Q: What surface does the binder cover on this nitroreductase family protein?

Target: MEFRDVLQNRRSVREYQDTPIESQTVQSLIDAAILAPSAVNSQPWEFWVVLGRQRIDDLSDRAKTWLVEKVAHNPTAEAGQQRQFLATPKLSLLYHAPVLVLVAAKSFEKQASEDCCLTALSLMLSARDSGIGTCWIGLTRPWFNLAATKIELGIPETDNVVAPLVLGYPKEWPEAPGRNPAVIHWVP

Starting binder: MDVSKMTASEVLQEVEKRLKAGNKKEALKMLYDFLMVLVKGDDGGIFDIDDLEKILTLIQQLNAELQ

Modelled complex:
């Protein structure tokens, strides 16, 4: 695929096939992702890879349970409706994806998290080039940064999970979202 | 107000305005509406962790205060 086509056709995919992604394919996407620039070439990123829908669905269910307890504690009528929606079995925060990649910075320094955003985008673009859909699941980031979650996954407490990315072969590619024209100020 | 087109930082700014005005119920509704936007998924879910944690904490606090 031409690079411009990759840029134009990358999508946040939320419906995935049952087809697994081989670990060697995930490795090749990460090999491309680390070509991203970083401050002083520090490369302050690490990747935690979870393979398998069953494992990912378990993480998703626990993240959702934590979210529901945090935000829908009050029994008001409106909060009760949102709690019921959040608790529905049909809602999956990780979209039943076959692969989860956590892009983590080696520290909580702002520059390291900015660098991790660059490698995360490079990963998503490389995935599109290979016909693989991705989605950045920002809503789960607080749960993945809990001490207990990090201990379970073997993530050092000093690491900052920046980008929870799910990957899978899409059931279909979503339609392109709109793009506003660039706002450009040509400085004389 | 249509929170579906707002960033987390923009939502927090509008929530702060309502809280300063004493409008806790409106602030809470805005936070829940934004959370539903995040849960239902639009293009991208890339948010600053500090802003997202503030949103979740504010929901929890306002729920406690309004009961």
């Amino acid at each position: 695929m031409e690079f411009r086509d990759v840029l134009q056709n990358r999508r946040s995919v939320r419906e995935y096939q049952d087809t697994p992604i081989e670990s060697q394919t995930v490795q090749s996407l990460i090999d491309a992702a680390i070509l991203a620039p970083s401050a002083v070439n520090s490369q302050p990123w690490e990747f935690w890879v979870v393979l398998g829908r069953q494992r990912i669905d378990d993480l998703s269910d626990r993240a959702k349970t934590w979210l529901v307890e945090k935000v829908a504690h009050n029994p008001t009528a409106e909060a009760g409706q949102q709690r019921q929606f959040l608790a529905t079995p049909k809602l999956s925060l990780l979209y039943h994806a076959p692969v989860l990649v956590l892009v983590a910075a080696k520290s909580f320094e702002k520059q390291a998290s900015e660098d991790c955003c660059l490698t995360a985008l490079s990963l998503m673009l490389s995935a599109r080039d290979s016909g693989i859909g991705t989605c950045w699941i920002g809503l789960t980031r607080p749960w993945f940064n809990l001490a207990a979650t990090k201990i379970e996954l073997g993530i050092p407490e000093t690491d900052n999970v920046v980008a929870p990315l799910v990957l899978g072969y899409p059931k279909e590619w979503p339609e392109a979202p709109g793009r506003n024209p660039a706002v450009i100020h040509w400085v004389p | 107000m249509d929170v579906s087109k707002m960033t987390a930082s923009e939502v927090l700014q509008e929530v702060e305005k309502r809280l300063k005005a004493g409008n806790k119920k409106e602030a809470l509704k805005m936070l829940y509406d934004f959370l539903m936007v995040l849960v239902k998924g639009d293009d991208g879910g890339i948010f600053d962790i500090d802003d997202l944690e503030k949103i979740l904490t504010l929901i929890q606090q306002l729920n406690a205060e309004l009961q």

A: It covers a largely nonpolar patch of target helices, including V71, F85, L86, L139 and P142, along with strand residue W136 and loop arginines R10, R14 and R179. The binder uses its second and third helices and the loop between them. All structures and changes in binding here are predictions, not measurements.

Q: What does K40M+I46Y do, in helix two and the loop?

A: The predicted effect is positive, making this the working design. M40 lies against target F85 as the lysine did, without the charge. Y46 keeps isoleucine's contact with target W136, reaches C117 and V162, and hydrogen-bonds to R141. Either swap could be responsible.

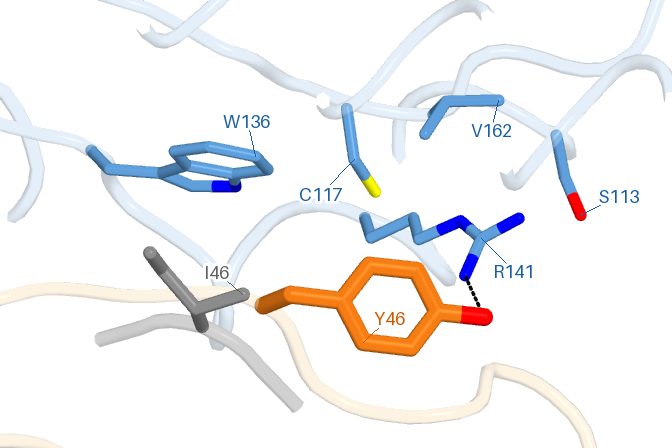
I46Y near target W136, R141 and V162, with the old side chain gray, the new one orange and target residues blue. The close-ups each come from a single predicted structure, whose polar contacts are dashed; the text follows the consensus of the predictions, so the two can differ.

Q: And D48S+L56A, in the loop and helix three?

A: It scores far below the working design, with no reliable placement on the target. D48 only grazed target R141, whereas L56 rested against W66, L67 and K70, so losing leucine's bulk is the likelier cause.

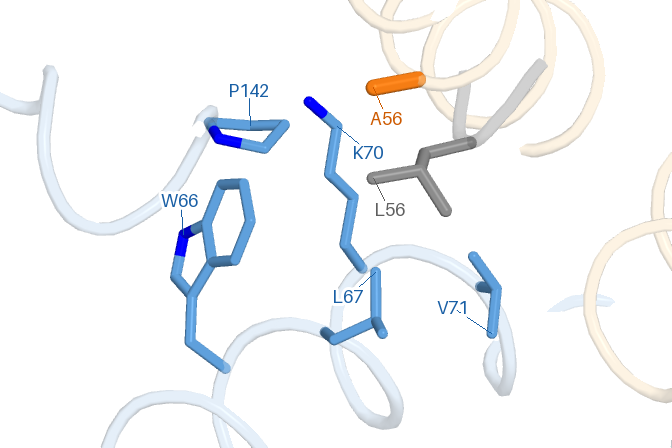
L56A beside target W66, L67 and K70.

Q: What about G45I+T57H, in those same segments?

A: This mutant is expected to be a weaker binder. I45 brushes target W136 and G138 much as glycine did, and H57 loses threonine's faint touch on K70. Binder Y46 and F47 lose their hydrogen bonds to target R141, perhaps because a branched residue strains the loop.

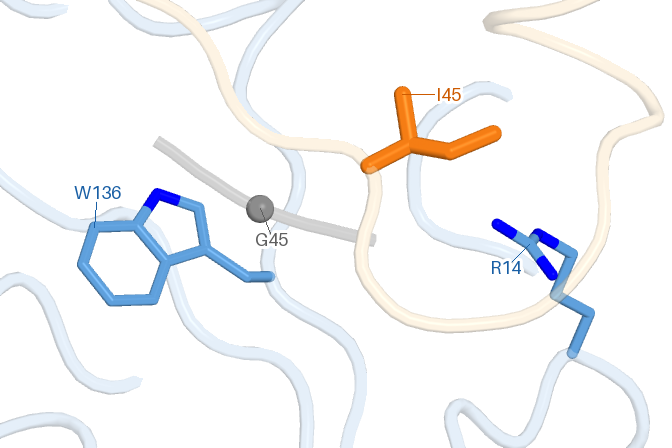
G45I near target R14 and W136.

Q: How does L35S+E53P fare, with a swap in each contacting helix?

A: By the model, it is far less likely to bind, and its position is uncertain. L35 sat against target V71, L86 and L139, and E53 against P142. Serine removes nonpolar surface and proline can disrupt a helix, so both are suspects.

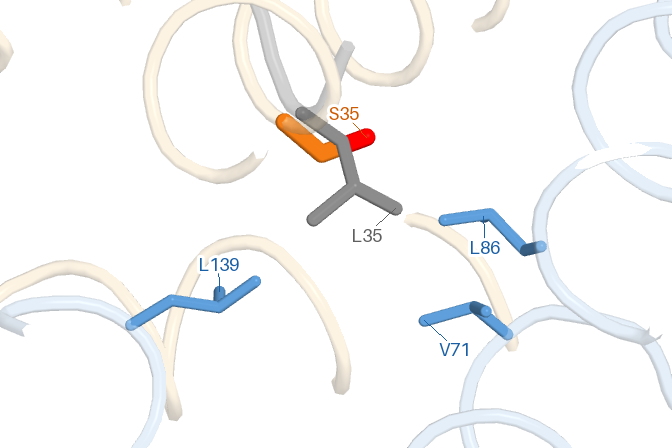
L35S overlaid on the working design's pose, with target V71, L86 and L139.

Q: And L52A+I59Y, both in helix three?

A: The pair is computed to be strongly unfavorable, leaving no dependable pose. L52 touched target P142, and I59 touched V71. Alanine may leave a gap, while tyrosine may crowd its neighbors.

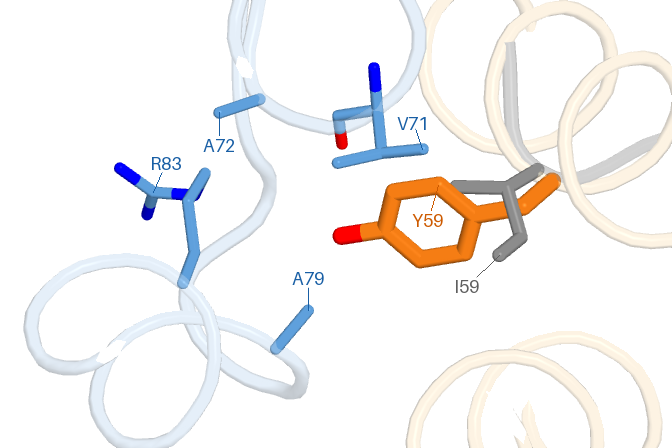
I59Y overlaid on the working design's pose, with target V71, A79 and R83.

Q: What happens with D43E+I49K, in the loop and helix three?

A: The predicted effect is strongly negative, and the model cannot settle on a complex. D43 lightly touched target S12 and R14, while I49 lay against R141, P142 and N145. Lysine could repel R141, though the longer acid at 43 may also matter.

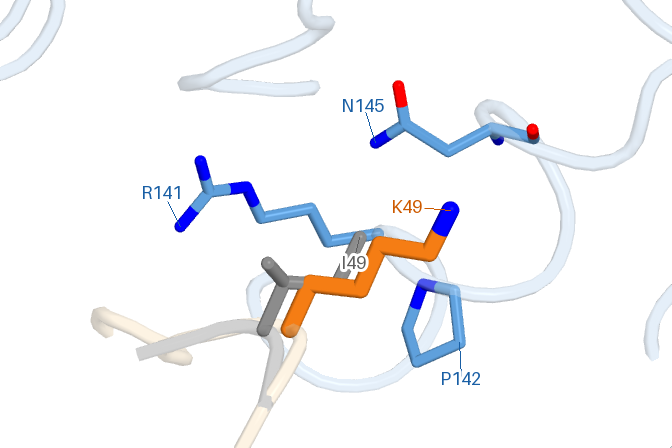
I49K overlaid on the working design's pose, with target R141, P142 and N145.

Q: How about D33I+E53Y, in helices two and three?

A: It scores below the working design. I33 still touches target Q82 but cannot make aspartate's hydrogen bond, and Y53 meets P142 as glutamate did. Binder M36 and V39 lose target L86, and L38 loses L139, suggesting that helix two sits less snugly.

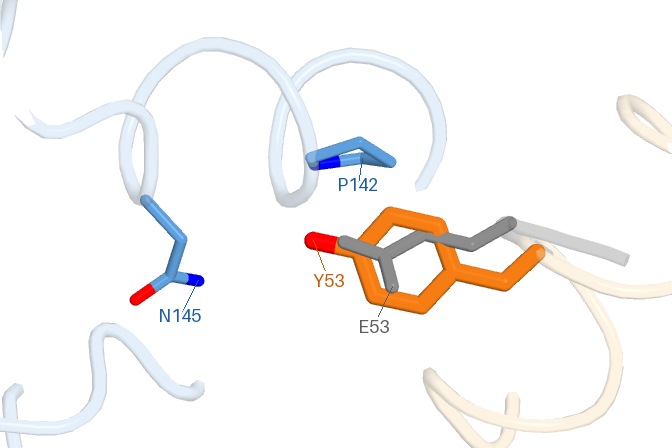
E53Y beside target P142 and N145.

Q: And L35Q+L38S, both in helix two?

A: A much weaker binder is expected, with no trustworthy pose. Both leucines met target L139, and L35 also met V71 and L86. Polar replacements probably suit this greasy surface poorly.

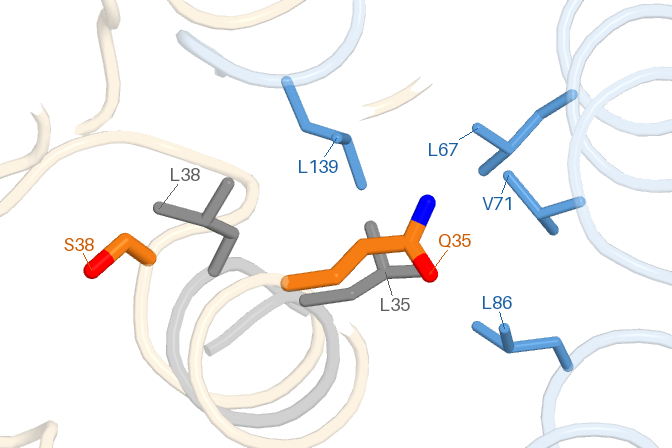
L35Q+L38S overlaid on the working design's pose, with target V71, L86 and L139.

Q: What of M36V+F47V, in helix two and the loop?

A: This mutant scores above the working design and replaces it. V36 keeps methionine's contacts with target Q82 and F85 but not L86. V47 stays against target G138, without the backbone hydrogen bond F47 made to R141. Binder D43 gains target P177 and L52 regains L139, but with other contacts lost too, the improvement has no clear explanation.

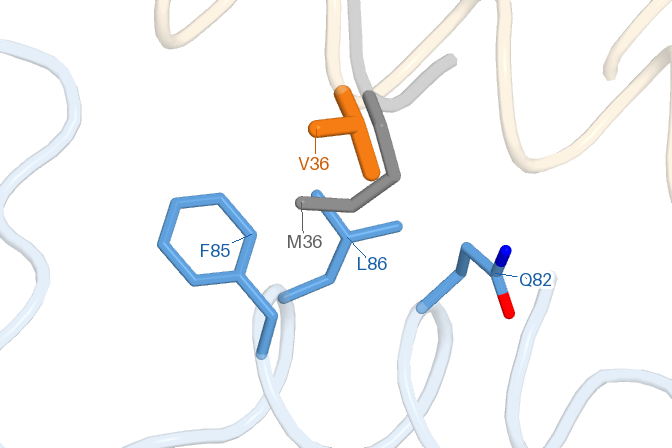
M36V near target Q82, F85 and L86.

Q: What does Y46D+I49E do, in the loop and helix three?

A: It is computed to be very unfavorable, with no credible placement. Y46 lay on target W136, and I49 on R141 and P142. An acid might pair with the arginine, but charging both positions probably sacrifices too much nonpolar contact.

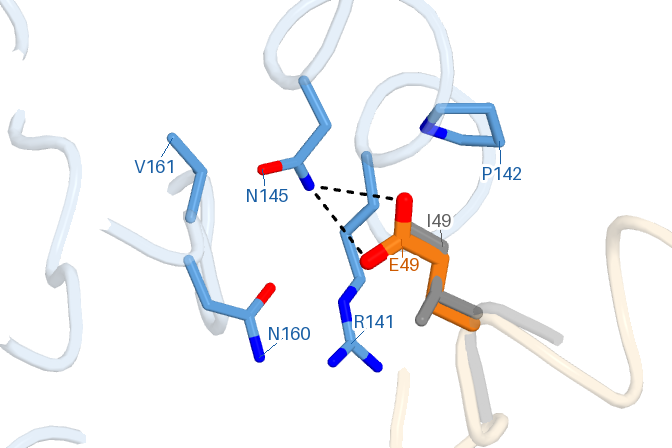
I49E near target R141, P142 and N145.

Q: And D42P+Y46I, both in the loop?

A: The model finds it more likely to bind, so it becomes the working design. The restored I46 touches target W136 as tyrosine did. P42 only skims target S12, R14 and P177, and loses aspartate's backbone hydrogen bond to R14. However, binder L38 now bonds to target R14 through its backbone, and G45 to the backbone of W136. Proline may steady a useful loop shape, though its effect is not isolated.

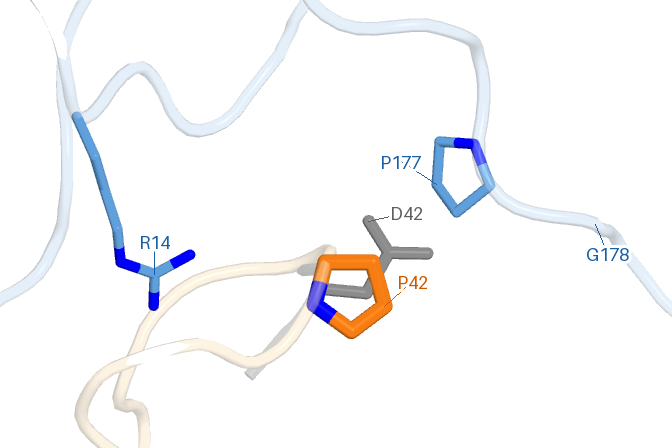
D42P near target R14, P177 and G178.

Q: How does I46M+I49W compare, in the loop and helix three?

A: Its predicted effect is negative. M46 retains the contact with target W136, and W49 keeps R141 and P142 while adding N145. The contacts do not explain the decline.

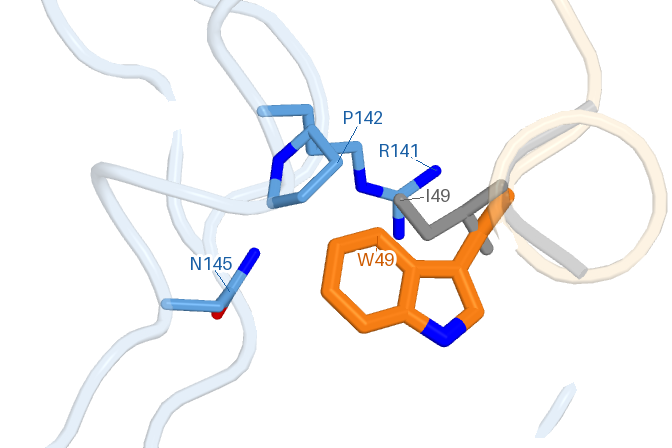
I49W beside target R141, P142 and N145.

Q: What about L35Q+E53K, in helices two and three?

A: It scores far below the working design and has no convincing pose. L35 rested on target L86, and E53 on P142. Every mutant with a polar residue at 35 fares this way, suggesting a need for nonpolar packing, although each carries a second swap.

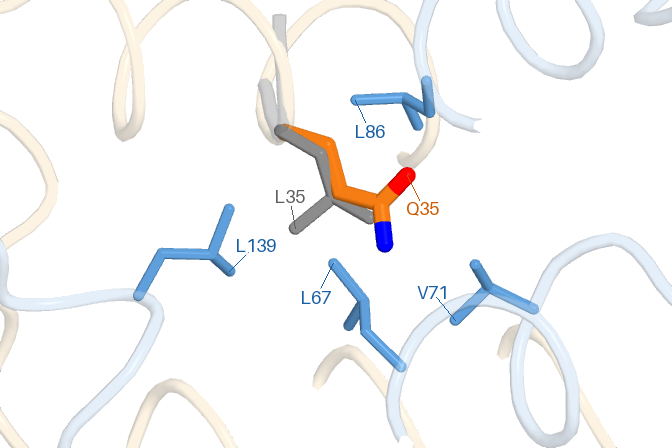
L35Q overlaid on the working design's pose, with target V71, L86 and L139.

Q: And I49Q+A64E, both in helix three?

A: The predicted effect is about neutral, so the working design stays. Q49 gives up isoleucine's contact with target P142 but keeps R141 and hydrogen-bonds to it and to N145, which may compensate. Neither residue at 64 steadily touches the target.

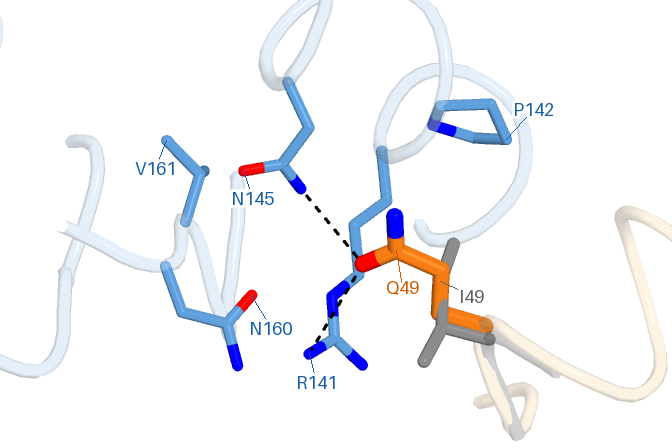
I49Q near target R141, P142 and N145.

Q: What does L52F+Q67I do, in helix three and at the tail?

A: It is expected to bind more weakly. F52 meets target L139 and P142 just as leucine did, and I67 meets N74 as glutamine did. The ring may fit less well, but the contacts show no cause.

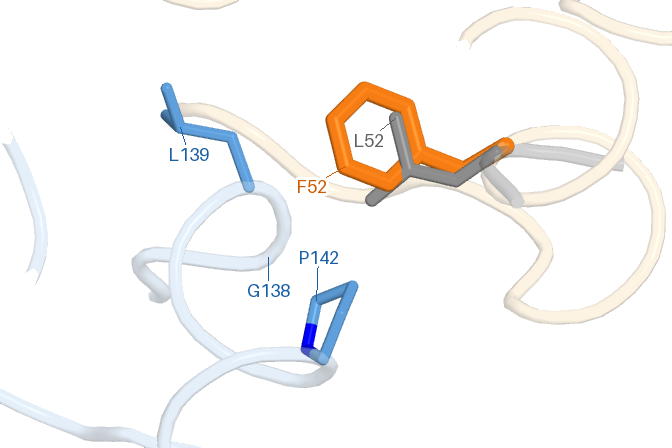
L52F beside target G138, L139 and P142.

Q: Which design comes out best overall?

A: The one carrying M36V+K40M+D42P+F47V, with isoleucine back at 46. It scores far above the start, and its predicted interface is confident.

Final binder: MDVSKMTASEVLQEVEKRLKAGNKKEALKMLYDFLVVLVMGPDGGIVDIDDLEKILTLIQQLNAELQ

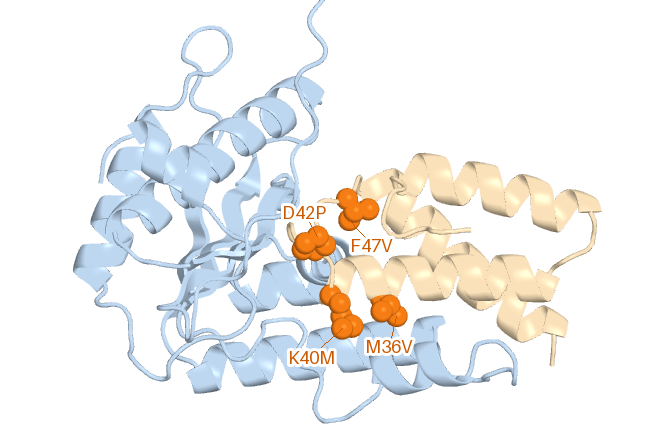
The final complex, with the target pale blue, the binder pale orange and side chains that differ from the start as orange spheres.

Q: What does this target want from a binder?

A: With the caution that every swap comes paired, the predictions favor a nonpolar face. Binder L35, V36, V39 and M40 cover the region around target F85 and L86, while L52, L56 and I59 meet L139, P142, W66, L67 and V71. Binder Y32 and N63 hydrogen-bond to the backbone of target V71, and D33 to Q82.

In the loop, they favor binder P42, D43 pairing with target R10 and R179, and G45 bonding to the target backbone at W136 and G138. Isoleucine or tyrosine at binder 46 can cover target W136, and valine suits 47. Position 49 appears to accept isoleucine or neutral glutamine, and glutamate remains the choice at 53.

The predictions argue against polar residues at binder 35, charge at 49, alanine at 52 or 56, proline within helix three, and added bulk at 45, 49, 52 or 59.